Engineer: The site on our target, the internal head protein, is mostly helical and mixes small polar side chains, exposed valines, lysines and nearby glutamates. How does an antibody cover the greasy parts while satisfying the polar ones?

The target sequence is MKFKEFLAEASSDVKAAAISAMEAGKYSYKDTSDESRFQFARDMKELGFRGNDVTNAWKSMVVTGEIFTKPKPGTAKP

The starting Fv is VH: EVQLLESGGGLVQPGGSLRLSCAASGFTLNKHYMSWVRQAPGKGLEWVSAIFHLDGETYYADSVKGRFTISRDNSKNTLYLQMNSLRAEDTAVYYCARLFYSRPPSRHLWGRGTLVTVSS VL: QSVLTQPPSVSAAPGQKVTISCSGSSSIIGNNFLSWYQQLPGTAPKLLIYDDSNRASGIPDRFSGSKSGTSATLGITGLQTGDEADYYCGTFDDDLFRTVFGGGTKLTVL

Predicted starting complex, target first:
Amino acid sequence: MKFKEFLAEASSDVKAAAISAMEAGKYSYKDTSDESRFQFARDMKELGFRGNDVTNAWKSMVVTGEIFTKPKPGTAKP
Amino acid sequence: EVQLLESGGGLVQPGGSLRLSCAASGFTLNKHYMSWVRQAPGKGLEWVSAIFHLDGETYYADSVKGRFTISRDNSKNTLYLQMNSLRAEDTAVYYCARLFYSRPPSRHLWGRGTLVTVSS
Amino acid sequence: QSVLTQPPSVSAAPGQKVTISCSGSSSIIGNNFLSWYQQLPGTAPKLLIYDDSNRASGIPDRFSGSKSGTSATLGITGLQTGDEADYYCGTFDDDLFRTVFGGGTKLTVL
């Protein structure tokens, strides 16, 4: 396994779960402030993630704009 | 106008140093992930370095680690690349870039480039 | 070599269509933010396509982006001599926290 693929699986699991939850309308973030970062960390803890993998996911999602993923039509939760 | 404007390139001997500058206008530089990307004559694009705006952490391609230092001066809205121990293979046009910007209308922005020639 | 693989060159006559591929690992190609850039001779790169398939402002609809499996594709129809350029794919590598580019493809319009 390449070094890159090993690290991707660790932080990419957090990112995949976060994006799925955001597309379902469960979480959203208004900006990249410390308040939003702390809220992201709390939300990821609710999903069972913590530590450096959460920090790395936050940072990459800020760079790519994925932190602002919108809910998908027909995926709204009850 | 949203622009990036590089300067500081030139001719330098191997082992020498240069500092490149990139003046940003129309947006606040420290709100974005900023990169240096270079292109050797007749070659493709190569990512060189970046700075993550929220924590100031810096990243480097293996080919430049220990020789190049990215920095910024937020009061001047300017990104820098300090290049030390220059080698012939560092000869390239150096671009300042704001890539993968998440907010419209300017998602990706490239500067005009500045030429660095390292000639023995 | 590049993490993203492109053919070194492609060519076609004016008015025809070409495609330019960009191949990589499933994790790098499977993201939703792959971009295509055009670089005309002597100029800086210009954004053509962002987020896999969205045209940048001012880009005509004869340029298109698509993605399937481990490959992304830039399509150009109605080729013009002014389309002669180098074309690069690029994306963000989450693990290395950096932008990665394909090796570039030279398009010749004959």
């Amino acid at each position: 396994m390449k070094f890159k693929e090993f690290l991707a699986e660790a932080s990419s699991d957090v990112k995949a779960a976060a994006i799925s939850a955001m597309e379902a309308g469960k979480y959203s973030y208004k900006d990249t402030s410390d308040e939003s970062r702390f809220q992201f960390a709390r939300d990821m803890k609710e999903l069972g993630f913590r530590g450096n993998d959460v920090t790395n996911a936050w940072k990459s999602m800020v760079v790519t704009g994925e932190i602002f993923t919108k809910p998908k039509p027909g995926t709204a939760k009850p | 106008e949203v622009q990036l404007l590089e300067s500081g390139g030139g001719l330098v001997q191997p082992g020498g140093s240069l500092r490149l500058s990139c003046a940003a206008s129309g947006f606040t530089l420290n709100k974005h992930y900023m990169s240096w990307v270079r292109q050797a004559p007749g070659k493709g694009l190569e990512w060189v370095s970046a700075i993550f705006h929220l924590d100031g952490e810096t990243y480097y391609a293996d080919s430049v680690k220990g020789r190049f230092t990215i920095s910024r001066d937020n009061s001047k809205n300017t990104l820098y690349l300090q290049m030390n121990s220059l080698r012939a293979e560092d000869t390239a046009v150096y671009y300042c870039a704001r890539l993968f910007y998440s907010r419209p209308p300017s998602r990706h922005l490239w500067g005009r480039g500045t030429l660095v020639t390292v000639s023995s | 070599q590049s993490v993203l693989t492109q053919p070194p060159s492609v060519s076609a006559a004016p008015g025809q269509k070409v495609t330019i591929s960009c191949s990589g690992s499933s994790s790098i190609i499977g993201n939703n933010f792959l971009s295509w850039y055009q670089q005309l001779p002597g100029t800086a790169p210009k954004l053509l396509i962002y987020d896999d398939s969205n045209r940048a402002s001012g880009i005509p609809d004869r340029f298109s982006g698509s993605k399937s499996g481990t490959s992304a594709t830039l399509g150009i129809t109605g080729l013009q001599t002014g389309d002669e350029a180098d074309y690069y794919c690029g994306t963000f590598d989450d693990d290395l926290f950096r932008t990665v580019f394909g090796g570039g493809t030279k398009l010749t319009v004959l």

Analyst: The structures and outcomes here are all computed, with predicted complexes assessed at the interface, and none is measured. Numbering runs sequentially along each chain. HC and LC mark the antibody's heavy and light chains, and unmarked residues are the target's.

Initially, HC Tyr33, HC Phe52, LC Phe92 and LC Phe97 surround Val63. HC Asp55 and HC Glu57 form salt bridges with Lys59, and LC Asp94 forms one with Lys15.

Engineer: I'm tempted to drop LC Phe97→Trp. Would we miss a better binder?

Analyst: No, predicted binding falls sharply. The CDR-L3 phenylalanine rests against Lys59, Ser60 and Val63, whereas tryptophan yields no reliable pose. The larger ring may not fit.

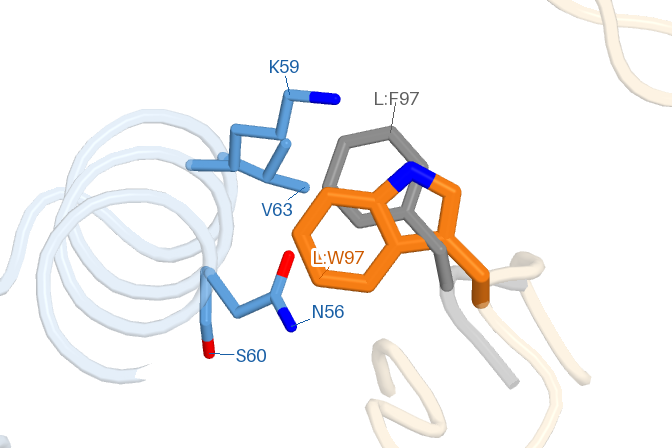
LC Phe97→Trp beside Lys59, Ser60 and Val63, with the old side chain gray, the new one orange and the target's residues blue. These views use one predicted model apiece and draw its polar contacts as dashes; the text counts only contacts that most of the models share.

Engineer: What does HC Phe100→Tyr + LC Asn32→Ser + LC Asp94→Thr do to affinity?

Analyst: It raises predicted affinity, making this candidate the incumbent. LC Thr94 trades the Lys15 salt bridge for a hydrogen bond, packs against Ser11, Ser12 and Ser60, and removes a negative charge near Glu66. LC Ser32 adds a hydrogen bond to Lys15, and LC Asp95 now bonds to Ser12. HC Tyr100 makes no consistent contact. Neutral hydroxyls may suit this mixed-charge patch, though the mutations share the credit.

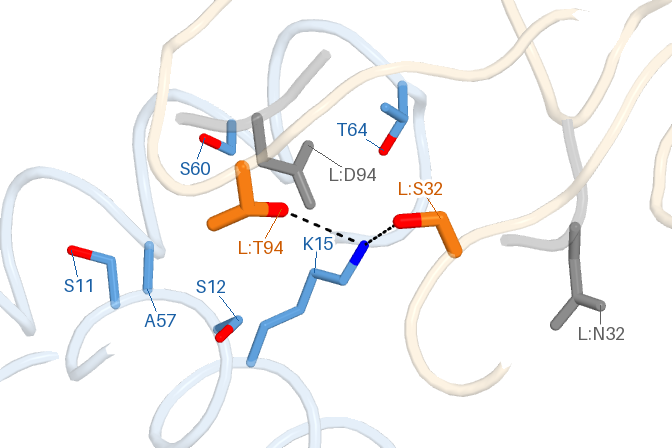
LC Asp94→Thr + LC Asn32→Ser near Ser11, Ser12, Lys15 and Ser60.

Engineer: Identify the impact of HC Tyr33→Glu + HC Phe52→Leu + LC Thr94→Leu.

Analyst: Predicted binding strength drops steeply, and no dependable pose emerges. Both HC rings covered Val63, and LC Thr94 bonded to Lys15. Losing that cover and that hydroxyl together could explain it.

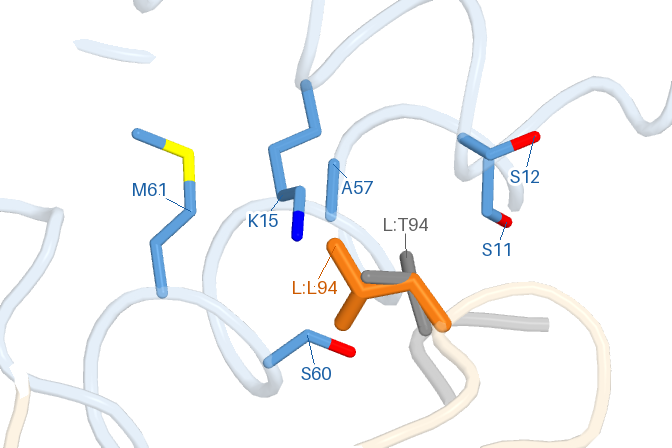
LC Thr94→Leu, overlaid on the earlier design's pose, near Ser11, Ser12, Lys15 and Ser60.

Engineer: Does HC Glu57→Gln + LC Phe33→Ser + LC Thr94→His bind less well than the incumbent?

Analyst: Yes, less well in the prediction. HC Gln57 gives up the Lys59 salt bridge, and LC Ser33 only grazes Glu66, where the ring had packed. LC His94 sits against Lys15 and Ser60 without threonine's hydrogen bond. New CDR-H3 packing on Thr64 and Phe68 apparently doesn't compensate.

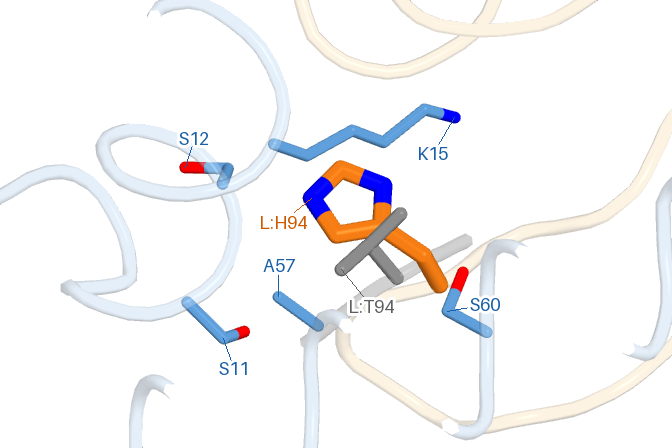
LC Thr94→His near Ser11, Ser12, Lys15 and Ser60.

Engineer: Would dropping HC Ser102→Tyr + LC Ser27→Asn + LC Asn32's replacement, taken as LC Ser32→Arg, cost us a better binder?

Analyst: No, it is predicted to bind far less well. LC Arg32 replaces a hydrogen bond to Lys15 with a nearby positive charge, which probably repels it. LC Asn27 loses a faint touch on Ser12. HC Tyr102 does gain a backbone hydrogen bond with Thr64 and packing on Gly65 and Glu66, so its own effect is unclear.

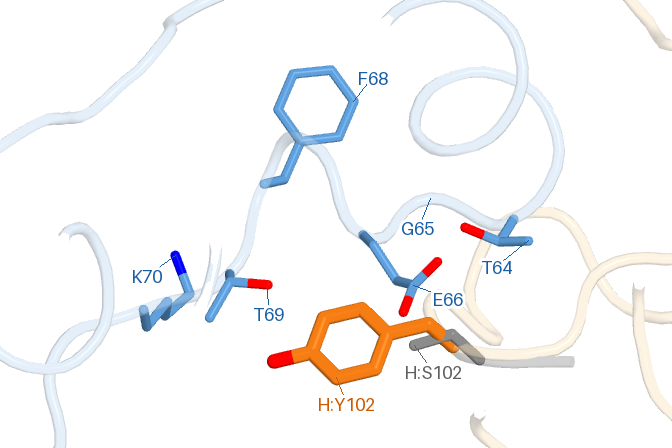
HC Ser102→Tyr beside Thr64, Gly65 and Glu66.

Engineer: What does LC Phe97→Leu do to affinity?

Analyst: It reduces predicted affinity. Leucine keeps Lys59 and Ser60 and reaches Asn56, but lets go of Val63. In this setting, that exchange seems not to pay.

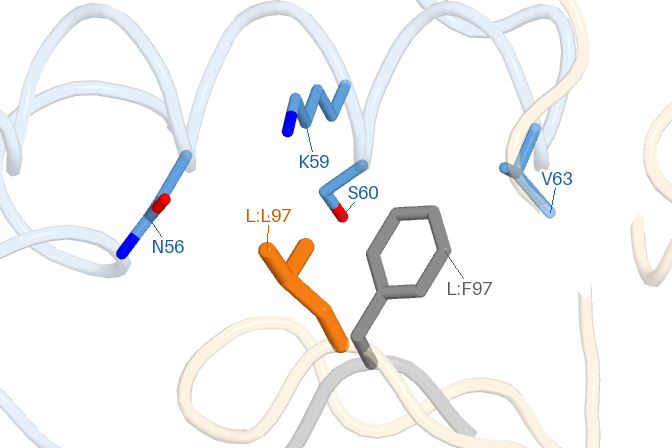
LC Phe97→Leu among Asn56, Lys59, Ser60 and Val63.

Engineer: Identify the impact of HC Ser102→Pro + LC Phe33→Pro + LC Asp95→Ser.

Analyst: Predicted binding strength increases, and this becomes the incumbent. LC Pro33 packs on Thr64 as well as Glu66, while HC Pro102 just brushes Gly65. LC Ser95 surrenders aspartate's hydrogen bonds to Ser11 and Ser12, but takes a negative charge away from Glu9. In CDR-L1, LC Ser27 now bonds to Glu9 and LC Asn31 to the Ser12 backbone. The prolines may also steady their loops, but no mutation's share is isolated.

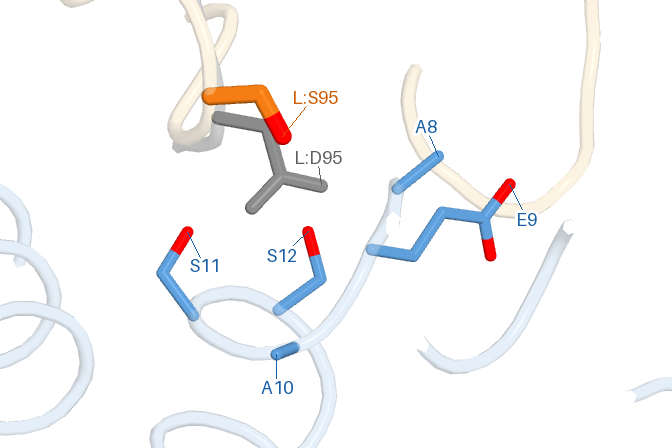
LC Asp95→Ser near Ala8, Glu9, Ser11 and Ser12.

Engineer: Does HC Pro105→Asp + LC Ile28→Leu + LC Pro33→Phe bind less well than the incumbent?

Analyst: Yes, much less well by prediction. LC Phe33 packs on Thr64 and Glu66 as proline did, and the other mutated positions make no steady contact before or after. Yet CDR-L1 loses its hydrogen bonds to Glu9, Ser12 and Lys15, suggesting a change in loop shape.

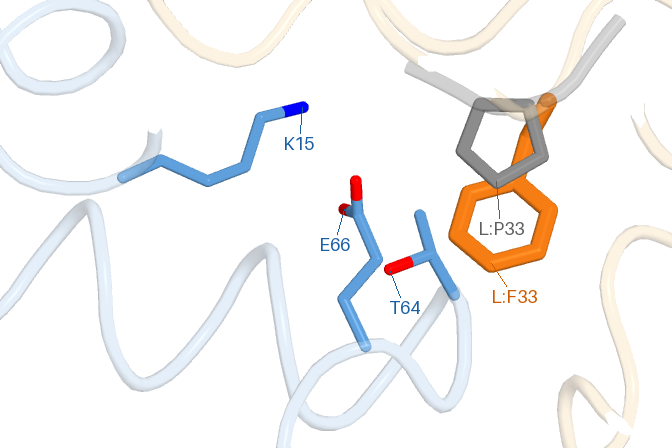
LC Pro33→Phe near Lys15, Thr64 and Glu66.

Engineer: If I leave HC Tyr100→Arg off the panel, do I miss a better binder?

Analyst: No, predicted binding declines. In the incumbent, this CDR-H3 tyrosine packs on Val63. Arginine touches both Val63 and Thr64 but forms no salt bridge, and LC Ser27 loses its bond to Glu9. An unpaired charge may sit poorly beside valine.

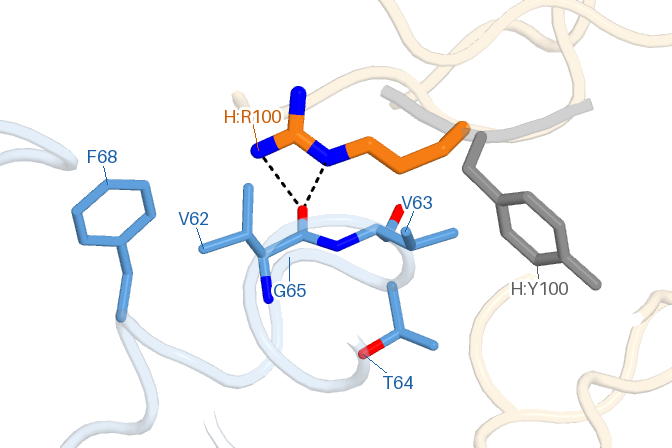
HC Tyr100→Arg beside Val63 and Thr64.

Engineer: What happens to affinity with HC Tyr100→Ile + HC Arg103→Tyr + LC Phe92→Asp?

Analyst: Predicted affinity collapses, leaving no credible pose. HC Tyr100 lay on Val63, HC Arg103 on Phe68, and LC Phe92 across Ser60, Val63 and Thr64. Burying a carboxylate in place of that last ring is a plausible cause, though unproven.

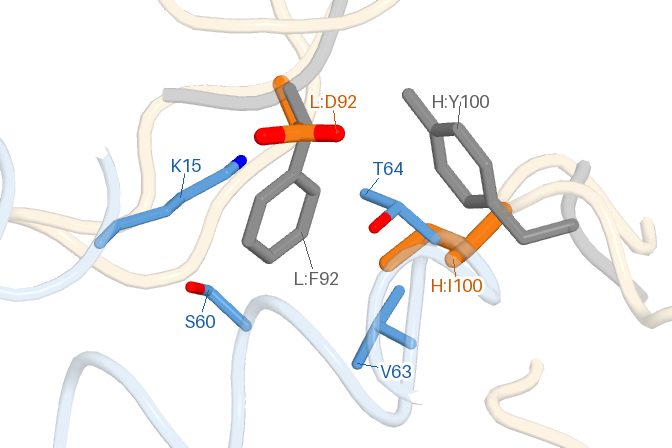
LC Phe92→Asp + HC Tyr100→Ile, overlaid on the earlier design's pose, near Ser60, Val63 and Thr64.

Engineer: Identify the impact of LC Phe97→Leu on the current incumbent.

Analyst: Predicted binding strength increases, so it is carried forward. Leucine again trades Val63 for Asn56, but now LC Thr94 gains a hydrogen bond to Ser60 and LC Ser95 a backbone hydrogen bond to Asn56. The same mutation hurt before the prolines and LC Ser95 arrived. With them, the smaller side chain may let CDR-L3 settle against the helix.

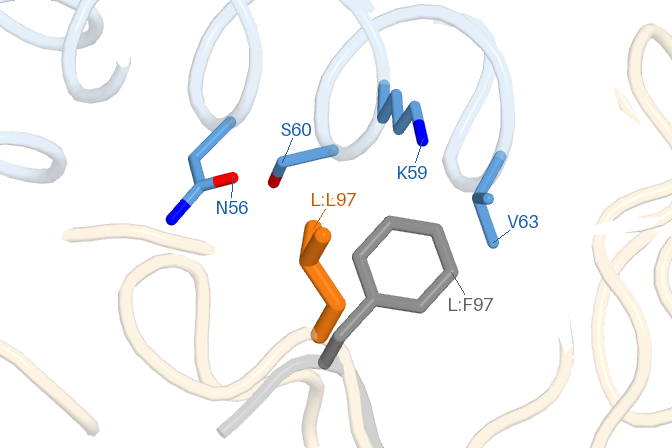
LC Phe97→Leu beside Asn56, Lys59, Ser60 and Val63.

Engineer: Does HC Phe52→Trp + HC Pro102→Ile + LC Ser27→Gln bind less well than the incumbent?

Analyst: Yes, predicted binding is far weaker, with no trustworthy pose. HC Phe52 fitted against Lys59, Val62 and Val63, while the other two only skimmed the target. Crowding by tryptophan is one possible explanation.

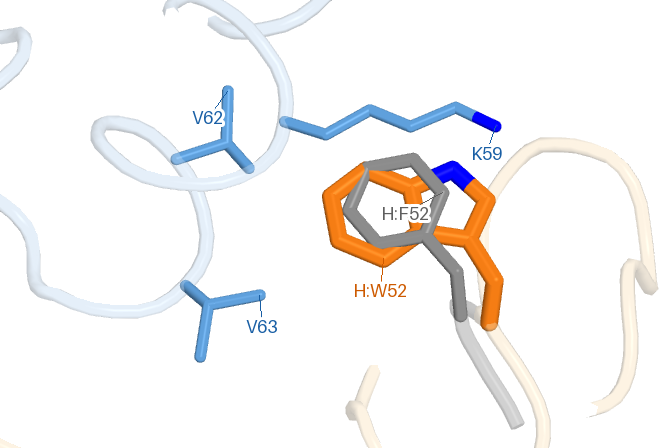
HC Phe52→Trp near Lys59, Val62 and Val63.

Engineer: I'm inclined to drop LC Thr94→Leu + LC Ser95→Glu + LC Leu97→Phe. Would I lose a better binder?

Analyst: No, predicted binding declines steeply. LC Leu94 cannot keep the hydrogen bond to Ser60. LC Glu95 loses serine's backbone bonds to Ser11 and Asn56 and brings negative charge up to Glu9. LC Phe97 regains Val63 but leaves Asn56 and Ser60. Lost polar contacts and repulsion probably add up.

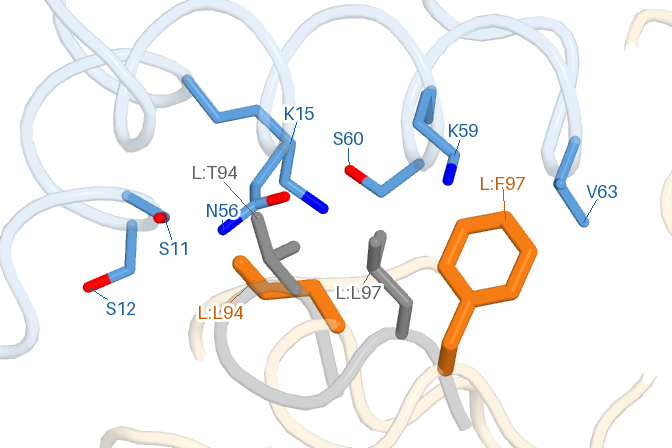
LC Thr94→Leu + LC Leu97→Phe near Ser11, Ser12, Asn56, Ser60 and Val63.

Engineer: What does HC Tyr100→Pro + HC Arg107→Thr + LC Leu97→Phe do to affinity?

Analyst: It lowers predicted affinity. HC Pro100 still packs on Val63, and HC position 107 has no steady contact either way. LC Phe97 swaps Asn56 for Val63, and the CDR-L3 hydrogen bonds to Ser60 and Asn56 disappear, consistent with leucine having enabled them.

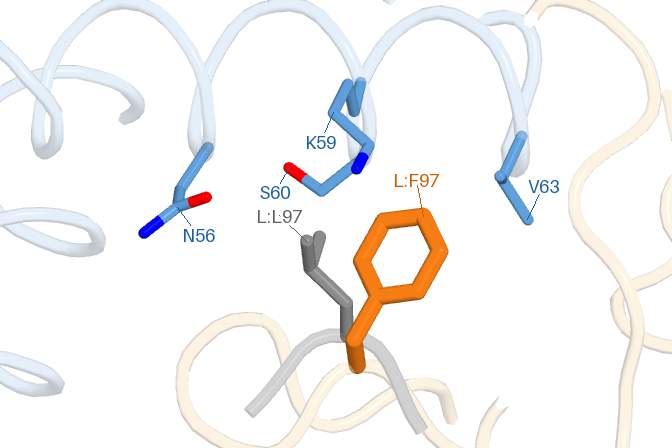
LC Leu97→Phe among Asn56, Lys59, Ser60 and Val63.

Engineer: Identify the impact of HC Tyr100→Glu + LC Pro33→Ile + LC Phe92→Leu.

Analyst: Predicted binding strength decreases greatly. HC Glu100 hardly reaches Val63, and LC Ile33 keeps Glu66 but loses Thr64. LC Leu92 retains the ring's partners, while neighbouring CDR-L3 packing on Ser11 and Asn56 slips. Thinner cover over Val63 and Thr64 may contribute.

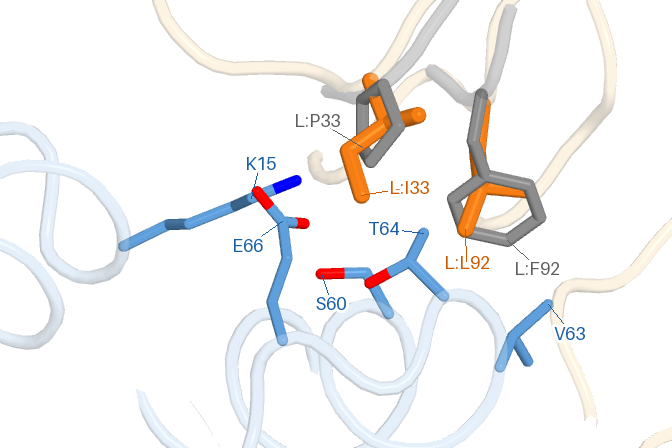
LC Phe92→Leu + LC Pro33→Ile near Ser60, Val63, Thr64 and Glu66.

Engineer: Does LC Pro33→Phe + LC Thr94→Asp + LC Leu97→Phe bind less well than the incumbent?

Analyst: Yes, far less well as modelled. These reversions restore LC Asp94's salt bridge with Lys15, but the hydrogen bonds to Ser60, Asn56 and the Ser12 backbone go. LC Phe33 loses Thr64, and LC Phe97 leaves Asn56 and Ser60 for Val63. The salt bridge seems a poor substitute for that network.

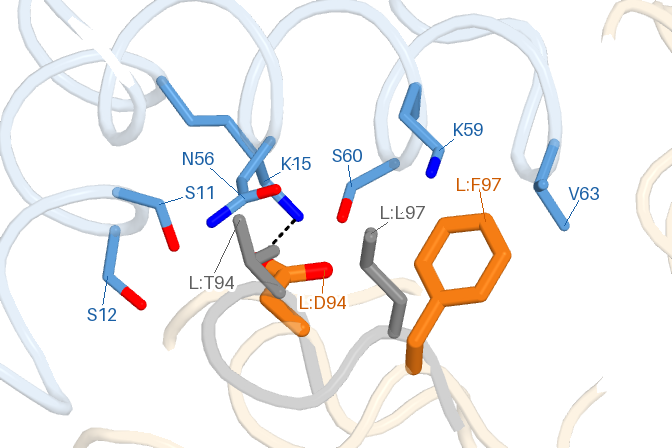
LC Thr94→Asp + LC Leu97→Phe near Lys15, Asn56, Ser60 and Val63.

Engineer: Would discarding HC Leu54→Tyr + LC Ser27→Gly + LC Thr94→Arg mean missing a better binder?

Analyst: No, predicted binding falls a long way, and the pose shifts. HC Tyr54 leaves Val62 for Arg37, Trp58 and Lys59, and HC Phe52 also loses Val62. LC Arg94 keeps the Ser60 bond and pairs with Glu66, but sits near the like charge of Lys15. LC Gly27 and LC Asn31 both lose touch with Ser12. The bulkier side chains may be displacing the antibody.

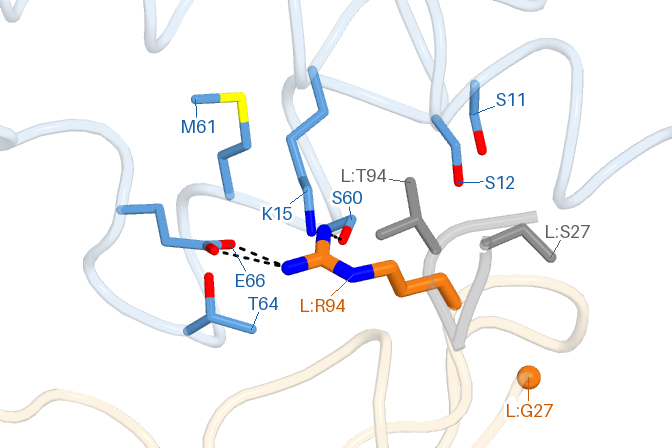
LC Thr94→Arg + LC Ser27→Gly near Ser12, Lys15, Ser60 and Glu66.

Engineer: What does HC Leu54→Ile + HC Tyr59→Phe + HC Tyr100→Trp do to affinity?

Analyst: It leaves predicted affinity about the same, so the incumbent stays. HC Ile54 loosens the contact with Val62, HC Phe59 loses the hydrogen bond to Lys59, and HC Trp100 extends from Val63 to Thr64. The changes may cancel, or each may matter little.

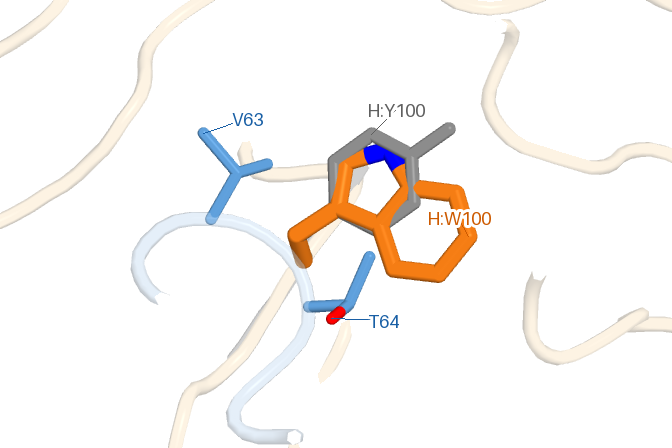
HC Tyr100→Trp beside Val63 and Thr64.

Engineer: Which design is best overall?

Analyst: The one carrying HC Phe100→Tyr + HC Ser102→Pro + LC Asn32→Ser + LC Phe33→Pro + LC Asp94→Thr + LC Asp95→Ser + LC Phe97→Leu. It is predicted to bind far better than the start, with a confidently modelled interface.

Its sequence is VH: EVQLLESGGGLVQPGGSLRLSCAASGFTLNKHYMSWVRQAPGKGLEWVSAIFHLDGETYYADSVKGRFTISRDNSKNTLYLQMNSLRAEDTAVYYCARLYYPRPPSRHLWGRGTLVTVSS VL: QSVLTQPPSVSAAPGQKVTISCSGSSSIIGNSPLSWYQQLPGTAPKLLIYDDSNRASGIPDRFSGSKSGTSATLGITGLQTGDEADYYCGTFDTSLLRTVFGGGTKLTVL

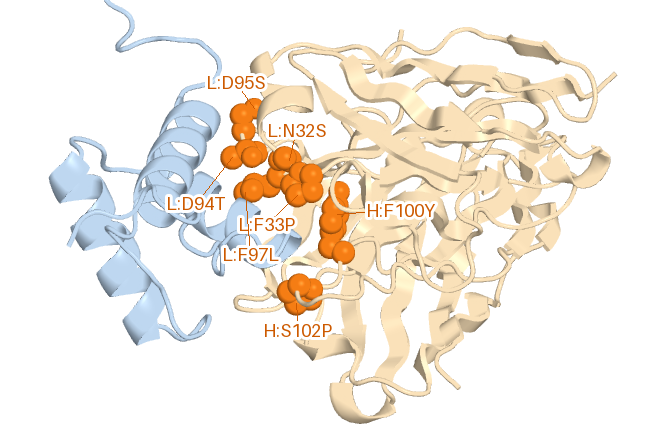
The whole final complex, with the target pale blue, the binder pale orange and the side chains that differ from the start as orange spheres.

Engineer: So what does this target want from a binder?

Analyst: The predictions favor aromatic cover around Val63, from HC Tyr33, HC Phe52, HC Tyr100 and LC Phe92, with HC Leu54 on Val62. Lys59 is met by acidic HC Asp55 and HC Glu57. Around Ser11, Ser12, Lys15 and Ser60, they favor small, neutral hydrogen-bonding residues: LC Asn31, LC Ser32, LC Thr94 and LC Ser95. LC Pro33 fits against Thr64 and Glu66, and LC Leu97 against Asn56, though leucine helps only alongside the accumulated loop mutations.

They disfavor tryptophan at LC 97, charges beside Val63, positive residues near Lys15, acids near Glu9 and bulky replacements for LC Thr94. Most of those warnings come from combined mutations, so they are firmer for the combinations than for any single residue.